# Side-chain swaps in a minibinder against a bacterial cystatin domain-containing protein

The target is a cystatin domain-containing protein from bacteria.

Target sequence: MKKSLIFAILLVSACQGSNGSPSAQGSGTPSPVSSPSVSETLPGGETTQDSASAQAEDIKIKAQNLLNQKYPGAGIFLTTIKRYTTQVVAGSNHRLEVEFTNSAGKTGLLHLTVFADLKGAYSLSEEDYSAVK

Starting binder sequence: GLSEEEIEERSERIFMRHYNKMQKKLEDVVEEKGITDEDEYRKYYKKYGDEFVRDNLKEVRELKAQ

The two are predicted to dock like this:
């Protein structure tokens, strides 16, 4: 299959996607107090993210590639993201609740965890496809 | 009517036809436009992915209605 160039582009983008800068600490700004509780960024705490965001779609693409590797020939295709959460660990967990279809014509809902390690490598650490297919 | 096995086999062929069409469209647009930007790639991935889902599910639904 001739997918090497697109695959390479996706791998580079995935590495760049894990290139998070530290969030700027906003002190001295004339803007209103930034008062949101950031307890969602604590280890063990999950933060709900915008499921329609560019970040969510990028994680879905990474998850799609990882599922293709794990279940070759199953024809799993991820569709609508219903929920996206993140969790800070040594790296980050990206959890998706996402609809799928497969080559047998089945549709359903998957719960996936994509782990991004500190070096920006992505792996599929949790998934329930075998239970829901 | 078709057996469950025949429905699955035909569903797989339908899926792969539309999936291969989607992948070729993505490959063609990346090559044609020289896409290296993640945001631009995501735009086409979504466009062609949505087309794939619509076309595949429609045809599979028609198959199962036979």
């Amino acid at each position: 299959m001739k997918k090497s160039l697109i695959f390479a582009i996706l791998l580079v983008s995935a590495c760049q996607g894990s290139n998070g800068s530290p969030s700027a600490q906003g002190s001295g700004t004339p803007s209103p107090v930034s008062s949101p509780s950031v307890s969602e960024t604590l280890p063990g705490g999950e933060t709900t993210q915008d499921s329609a965001s560019a970040q969510a779609e990028d994680i879905k693409i990474k998850a799609q590639n990882l599922l293709n590797q794990k279940y070759p020939g199953a024809g799993i295709f991820l569709t609508t993201i219903k929920r996206y959460t993140t969790q800070v660990v040594a790296g980050s967990n990206h959890r998706l609740e996402v609809e799928f279809t497969n080559s047998a014509g089945k549709t359903g809902l998957l719960h996936l965890t994509v782990f991004a390690d500190l070096k920006g490598a992505y792996s599929l650490s949790e998934e329930d496809y075998s239970a829901v297919k | 009517g078709l057996s469950e096995e025949e429905i699955e086999e035909r569903s797989e062929r339908i899926f792969m036809r539309h999936y291969n069409k989607m992948q070729k469209k993505l490959e063609d647009v990346v090559e044609e436009k020289g896409i290296t930007d993640e945001d631009e790639y995501r735009k086409y991935y979504k466009k062609y992915g949505d087309e794939f889902v619509r076309d595949n599910l429609k045809e599979v639904r028609e198959l199962k209605a036979q």

All structures and binding changes here are a computer model's predictions, not measurements.

## Glutamate 12 to glycine

Q: The starting binder is the first template, meaning the best design so far. Its Glu12 rests against target Ser103, and their backbones share a hydrogen bond. What does a swap to glycine do?

A: Predicted binding is about the same, so the template stays. The backbone bond survives as the binder shifts, suggesting that the glutamate side chain adds little.

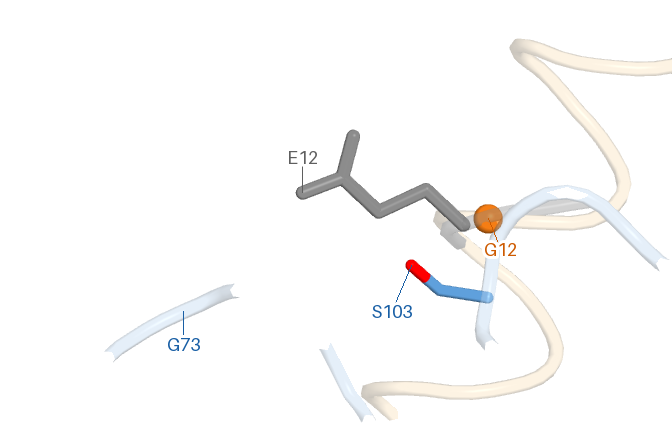
Binder glutamate 12 (gray) to glycine (orange), with target Gly73 and Ser103 (blue). Dashes in these pictures mark polar contacts in a single prediction; only those that persist from model to model count as bonds in the text.

## Glutamate 12 to aspartate

Q: What if the same binder glutamate, lying against target Ser103, is shortened to aspartate?

A: Predicted binding is stronger, and this design becomes the template. Asp12 hydrogen-bonds to Ser103 through its side chain, while binder Ser11 gains a bond to the Ser103 backbone. The shorter acid probably fits this loop's polar groups better.

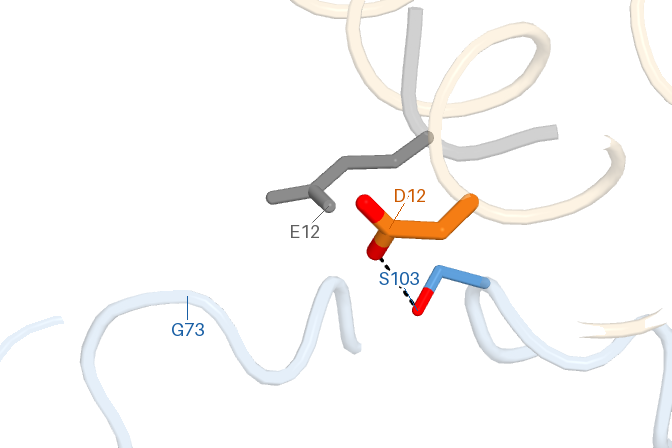
Glutamate 12 to aspartate, with target Gly73 and Ser103.

## Valine 29 to alanine

Q: Binder Val29, in the first helix, has no lasting contact with the target. Does trimming it to alanine matter?

A: The swap is predicted to be tolerated, without gain, and is not kept. Ala29 finds no partner either, which likely explains the indifference.

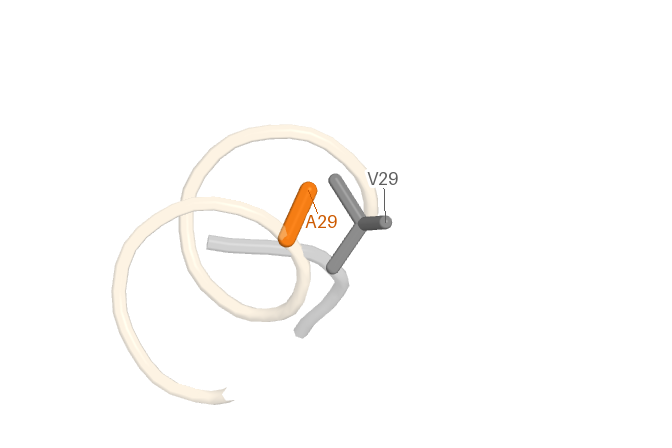
Valine 29 to alanine, with no target residue near enough to draw.

## Methionine 16 to glutamine

Q: Binder Met16, also in the first helix, lacks a steady target partner. How does glutamine fare?

A: The calculation favors it, and Gln16 joins the template. It brushes target Gly73 and Gly75, and in the shifted pose binder Tyr41 meets target Ile61. A polar tip may suit the exposed backbone of these loop glycines.

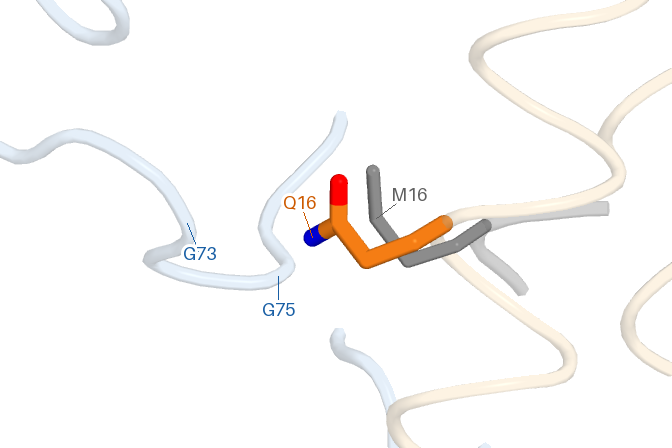
Methionine 16 to glutamine, with target Gly73 and Gly75.

## Glutamine 16 to tyrosine

Q: Binder Gln16 only grazes target Gly73 and Gly75. What happens with the larger tyrosine?

A: Predicted binding hardly changes, and glutamine stays. Tyr16 hydrogen-bonds to both glycine backbones and leans on target Ser103. Other bonds form too, but binder Ser11 and Tyr19 lose theirs to target Ser103 and Asn68, so gains and losses may cancel.

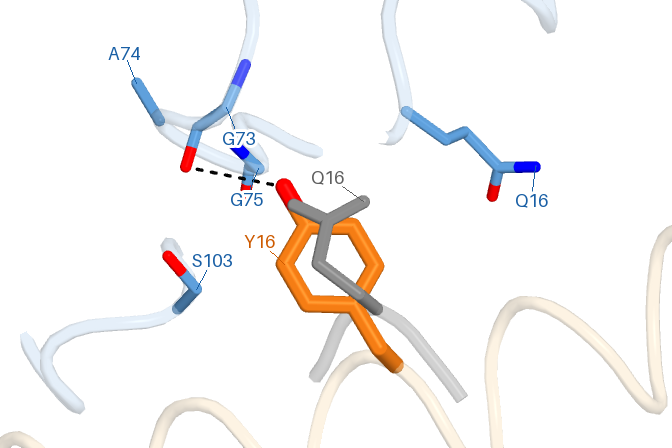
Binder glutamine 16 to tyrosine, with target Gly73, Ala74, Gly75 and Ser103.

## Leucine 57 to arginine

Q: Binder Leu57, in the second helix, lightly touches target Thr101 and Gly105. What does arginine do here?

A: Predicted binding is weaker, so leucine remains. Arg57 holds no steady contact, and binder Tyr41 leaves target Ile61. This uncharged patch seems to offer a long, charged side chain little.

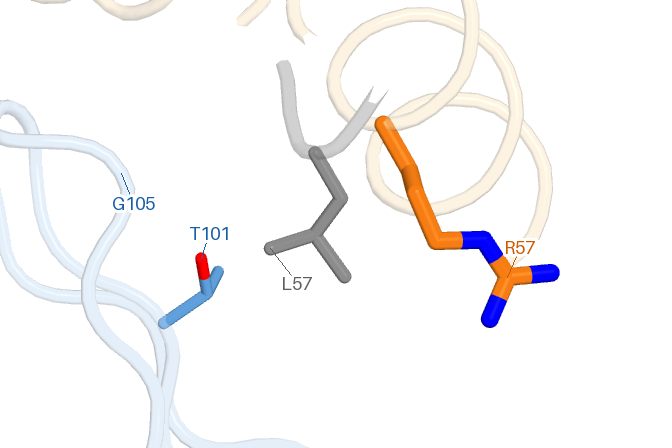
Leucine 57 to arginine, with target Thr101 and Gly105.

## Serine 11 to tyrosine

Q: Binder Ser11 hydrogen-bonds to the backbone of target Ser103. How does tyrosine compare?

A: It is disfavored by the calculation and is dropped. The ring lies against target Ser103 and Ala104, but the hydrogen bond is gone. Packing apparently does not make up for a small, well-placed hydroxyl.

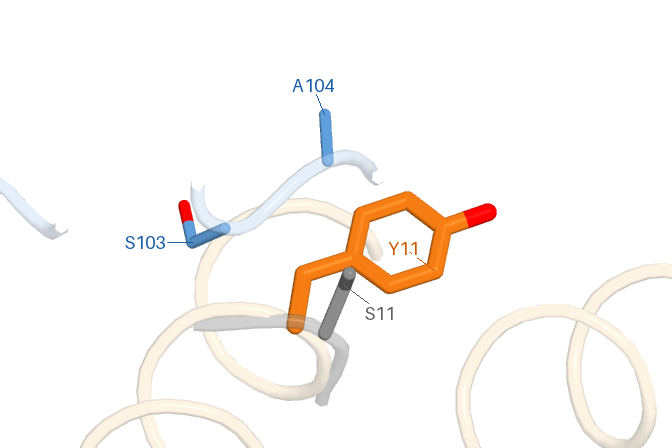
Serine 11 to tyrosine, with target Ser103 and Ala104.

## Glutamate 9 to lysine

Q: Binder Glu9, early in the first helix, makes no consistent target contact. What if lysine reverses its charge?

A: The calculation is indifferent, and the template is unchanged. Lys9 also has no partner, so charge here probably matters little. Binder Tyr41 loses target Ile61 at no evident cost.

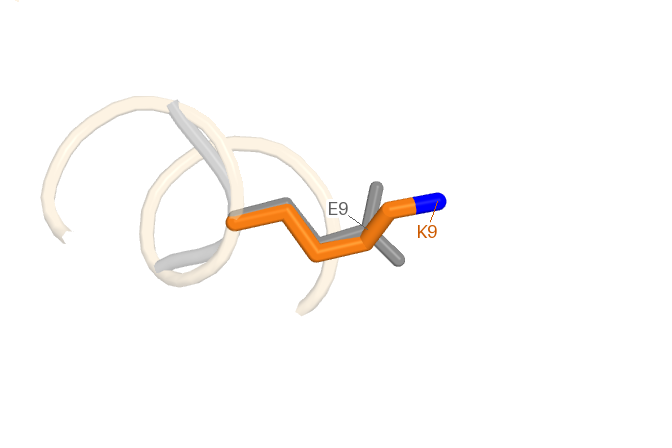
Glutamate 9 to lysine, with the old binder overlaid on the new pose and no target residue nearby.

## Glutamate 27 to aspartate

Q: Binder Glu27, farther along that helix, does not steadily engage the target. Does shortening it to aspartate have an effect?

A: Predicted binding stays level, and Glu27 is retained. Asp27 keeps the charge and gains no contact, so the target presumably sees little difference.

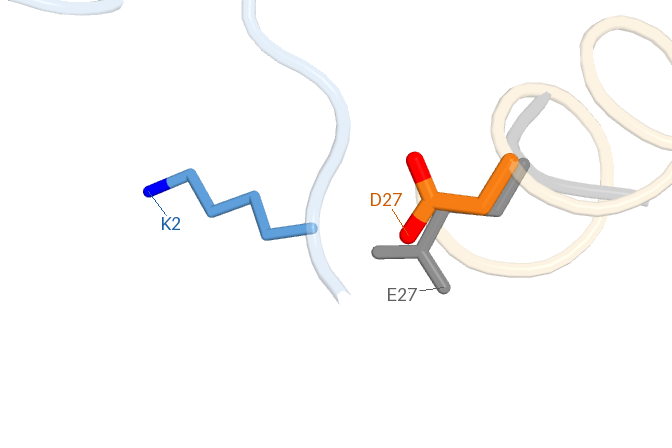
Glutamate 27 to aspartate, with target Lys2.

## Arginine 42 to glutamine

Q: Binder Arg42, in the second helix, lies along Ala54, Glu57 and Asp58 of a target helix and forms a salt bridge with Asp58. What follows a swap to glutamine?

A: Predicted binding is far weaker, and arginine stays. The model cannot place this design reliably, so its contacts are unknown. Shorter, neutral glutamine cannot form the salt bridge, a likely anchor on this acidic patch.

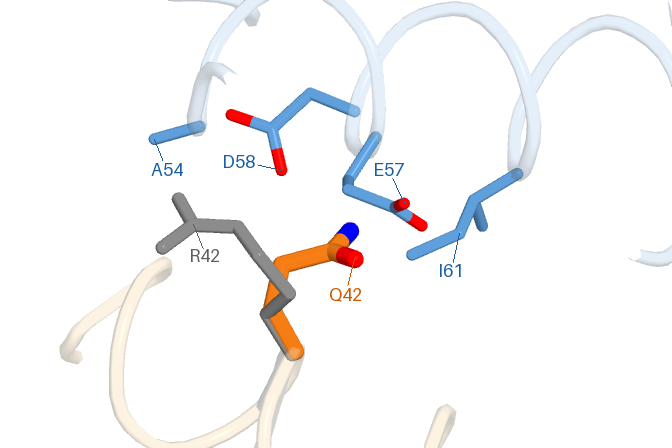
Arginine 42 to glutamine, overlaid on the template's pose, with target Ala54, Glu57, Asp58 and Ile61.

## Phenylalanine 52 to tyrosine

Q: Binder Phe52, in the second helix, sits against target Phe77. What if tyrosine adds a hydroxyl to the ring?

A: The swap is predicted to be severely damaging and is discarded. No trustworthy pose emerges. The hydroxyl may crowd a snug hydrophobic contact or be buried without a partner.

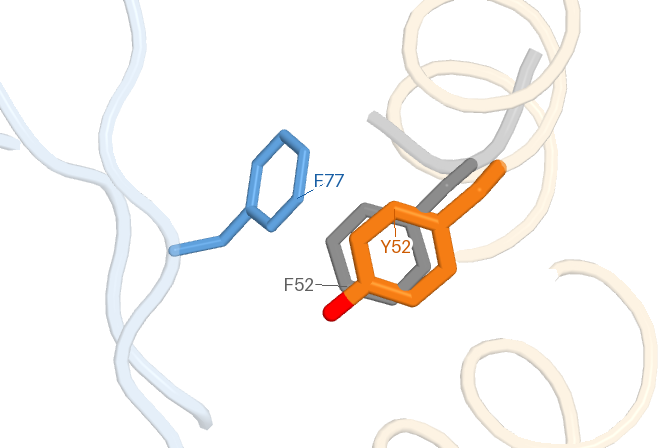
Phenylalanine 52 to tyrosine, overlaid on the template's pose, with target Phe77.

## Glutamate 38 to threonine

Q: Binder Glu38, in the second helix, touches target Phe7 and sits near the like charge of target Asp58. How does neutral threonine fare?

A: There is little predicted change, and the template stands. Thr38 just reaches Asp58 and no longer meets Phe7. Relief from repulsion may offset the lost packing.

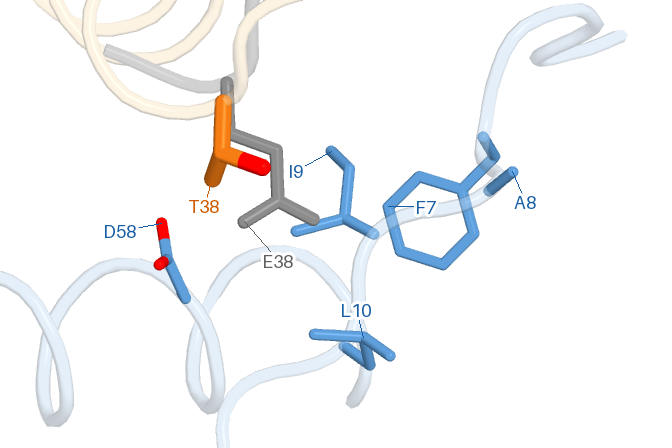
Glutamate 38 to threonine, with target Phe7, Leu10 and Asp58.

## Phenylalanine 52 to isoleucine

Q: Binder Phe52 meets target Phe77 ring to ring. What about isoleucine, which is hydrophobic but not aromatic?

A: The calculation strongly disfavors it, so Phe52 remains. Again the binder has no dependable placement. Taken with tyrosine, this suggests that the site needs phenylalanine's flat shape as well as its nonpolar character.

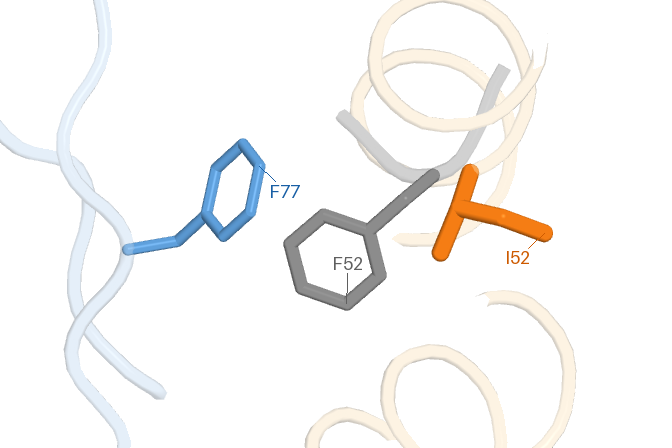
Phenylalanine 52 to isoleucine, overlaid on the template's pose, with target Phe77.

## Leucine 57 to isoleucine

Q: Binder Leu57 skims target Thr101 and Gly105. How does its isomer isoleucine compare?

A: Predicted binding weakens, and leucine is kept. Like arginine, Ile57 loses touch with the target as the pose shifts. Leucine's particular shape may be what allows this light contact.

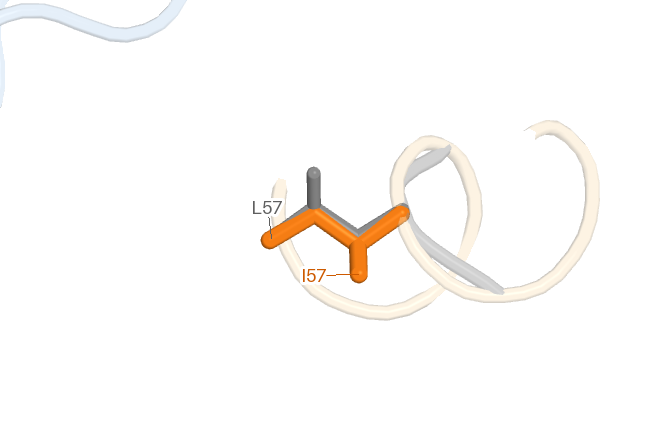
Leucine 57 to isoleucine, with the old binder overlaid on the new pose and no target residue nearby.

## Asparagine 56 to phenylalanine

Q: Binder Asn56, in the second helix, makes glancing contact with target Asn102. What does phenylalanine do there?

A: The swap is predicted to be advantageous and enters the template. Phe56 spreads across target Thr101, Asn102, Ser103 and Gly105, although binder Tyr41 loses target Ile61. The broad ring probably helps by covering surface that asparagine leaves open.

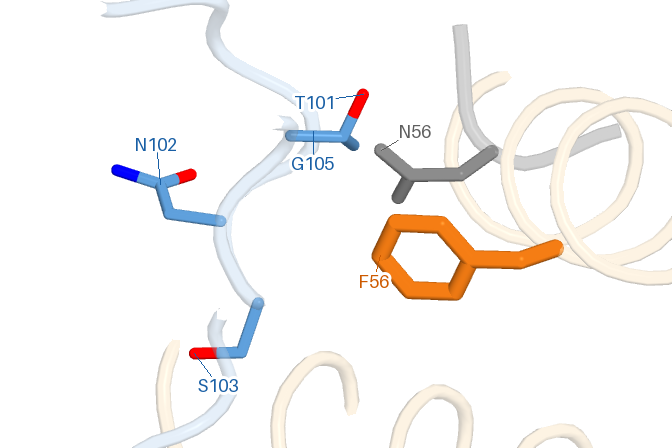
Asparagine 56 to phenylalanine, with target Thr101, Asn102, Ser103 and Gly105.

## Valine 53 to alanine

Q: Binder Val53 presses on target Phe77. What if it shrinks to alanine?

A: This design is disfavored by the calculation, and valine stays. Ala53 only grazes target Thr79. The shifted binder gains contacts elsewhere, but its Phe15 loses target Ile76 and Phe77, and its Tyr19 loses target Asn68. Valine may brace the whole cluster around Phe77.

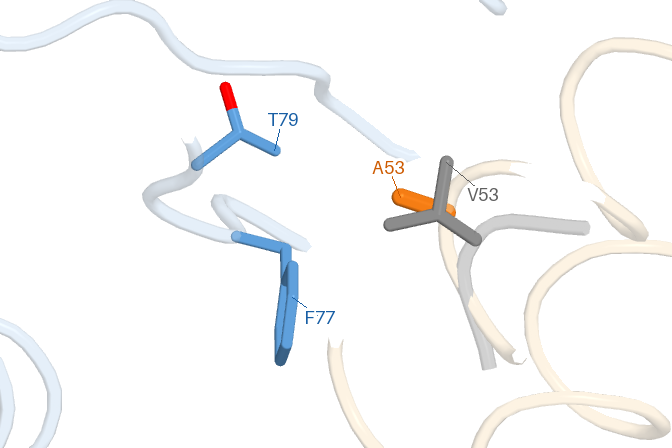
Valine 53 to alanine, with target Phe77 and Thr79.

## Phenylalanine 15 to leucine

Q: Binder Phe15, in the first helix, nestles among target Gly75, Ile76, Phe77, Asn102 and Ser103. What happens with leucine?

A: Predicted binding is much weaker, and the template keeps Phe15. The model settles on no convincing pose. Leucine is probably too small to bridge these two stretches of the target.

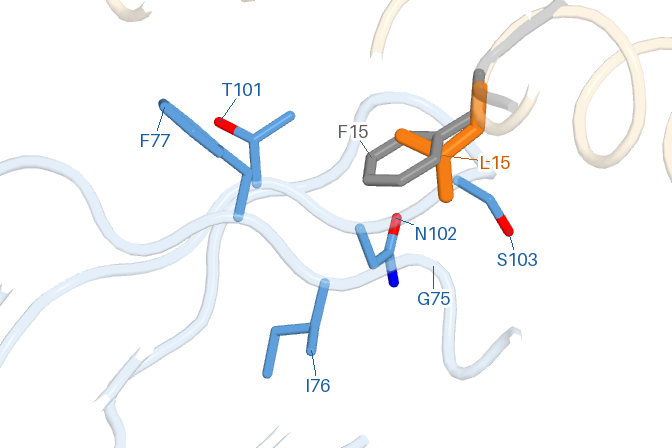
Phenylalanine 15 to leucine, overlaid on the template's pose, with target Gly75 to Phe77 and Thr101 to Ser103.

## Glutamate 38 to threonine, alongside Phe56

Q: In the current template, binder Glu38 is still near target Asp58 but forms a salt bridge with target Lys62. How does threonine fare in this setting?

A: It is again predicted to be tolerated, and is not adopted. Thr38 brushes target Leu10, Ser13 and Asp58, while binder Glu27 and Tyr41 pick up target Ile6 and Leu10. Losing an attraction and a repulsion together may even out.

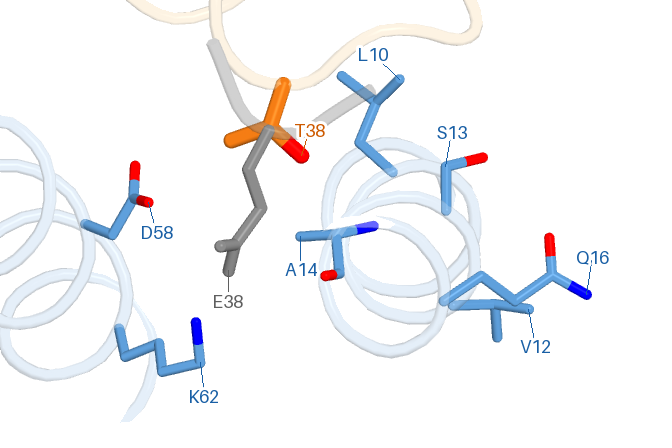
Glutamate 38 to threonine, with target Leu10, Ser13, Asp58 and Lys62.

## Aspartate 12 to tyrosine

Q: Binder Asp12 hydrogen-bonds to target Ser103. What does tyrosine do in its place?

A: Predicted binding is essentially unchanged, so aspartate stays. Tyr12 bonds to the backbone of target Gly73 and rests on Gly73 and Ser103, while binder Tyr41 gains target Leu10. One side-chain hydrogen bond seems to substitute for another.

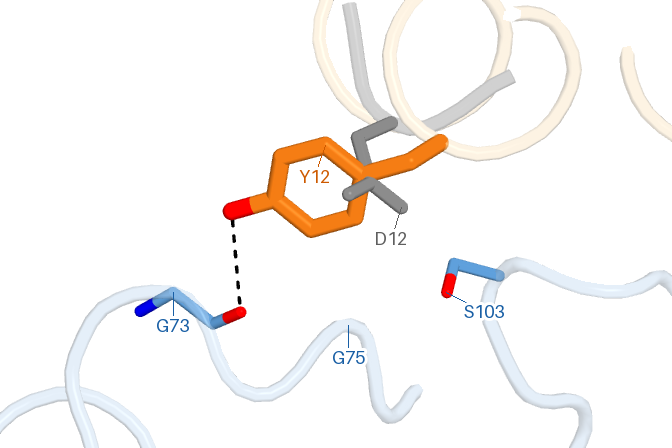
Aspartate 12 to tyrosine, with target Gly73, Gly75 and Ser103.

## The swaps carried forward

The best design combines glutamate 12 to aspartate, methionine 16 to glutamine and asparagine 56 to phenylalanine. Its predicted binding is far stronger than the starting binder's, and its interface is modelled with confidence.

Final binder sequence: GLSEEEIEERSDRIFQRHYNKMQKKLEDVVEEKGITDEDEYRKYYKKYGDEFVRDFLKEVRELKAQ

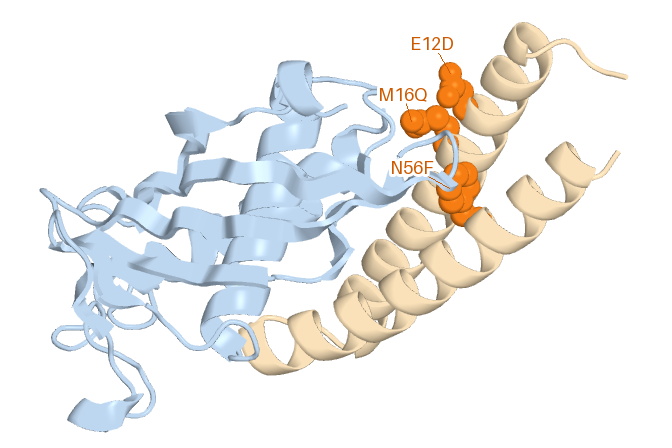
The final complex, with the target pale blue, the binder pale orange and the side chains of binder Asp12, Gln16 and Phe56 as orange spheres.

## What this target wants from a binder

The predictions favor a hydrophobic cluster around target Phe77, built from binder Phe15, Tyr19, Met22, Phe52 and Val53, though Tyr19 and Met22 are untested. They also favor binder Arg42, whose positive charge pairs with target Asp58.

Around target Ser103, the preferred binder residues are a small hydrogen-bonding serine at 11, a side chain that hydrogen-bonds to a nearby loop at 12 (aspartate or tyrosine), a broad ring at 56 and leucine at 57. At binder position 16, glutamine or tyrosine can reach target Gly73 and Gly75.

The calculation argues most strongly against replacing binder Phe15, Arg42 or Phe52, even with close relatives. It also disfavors shrinking Val53, putting a bulky ring at 11 or reshaping Leu57. The swaps tried at binder positions 9, 27, 29 and 38 make little predicted difference.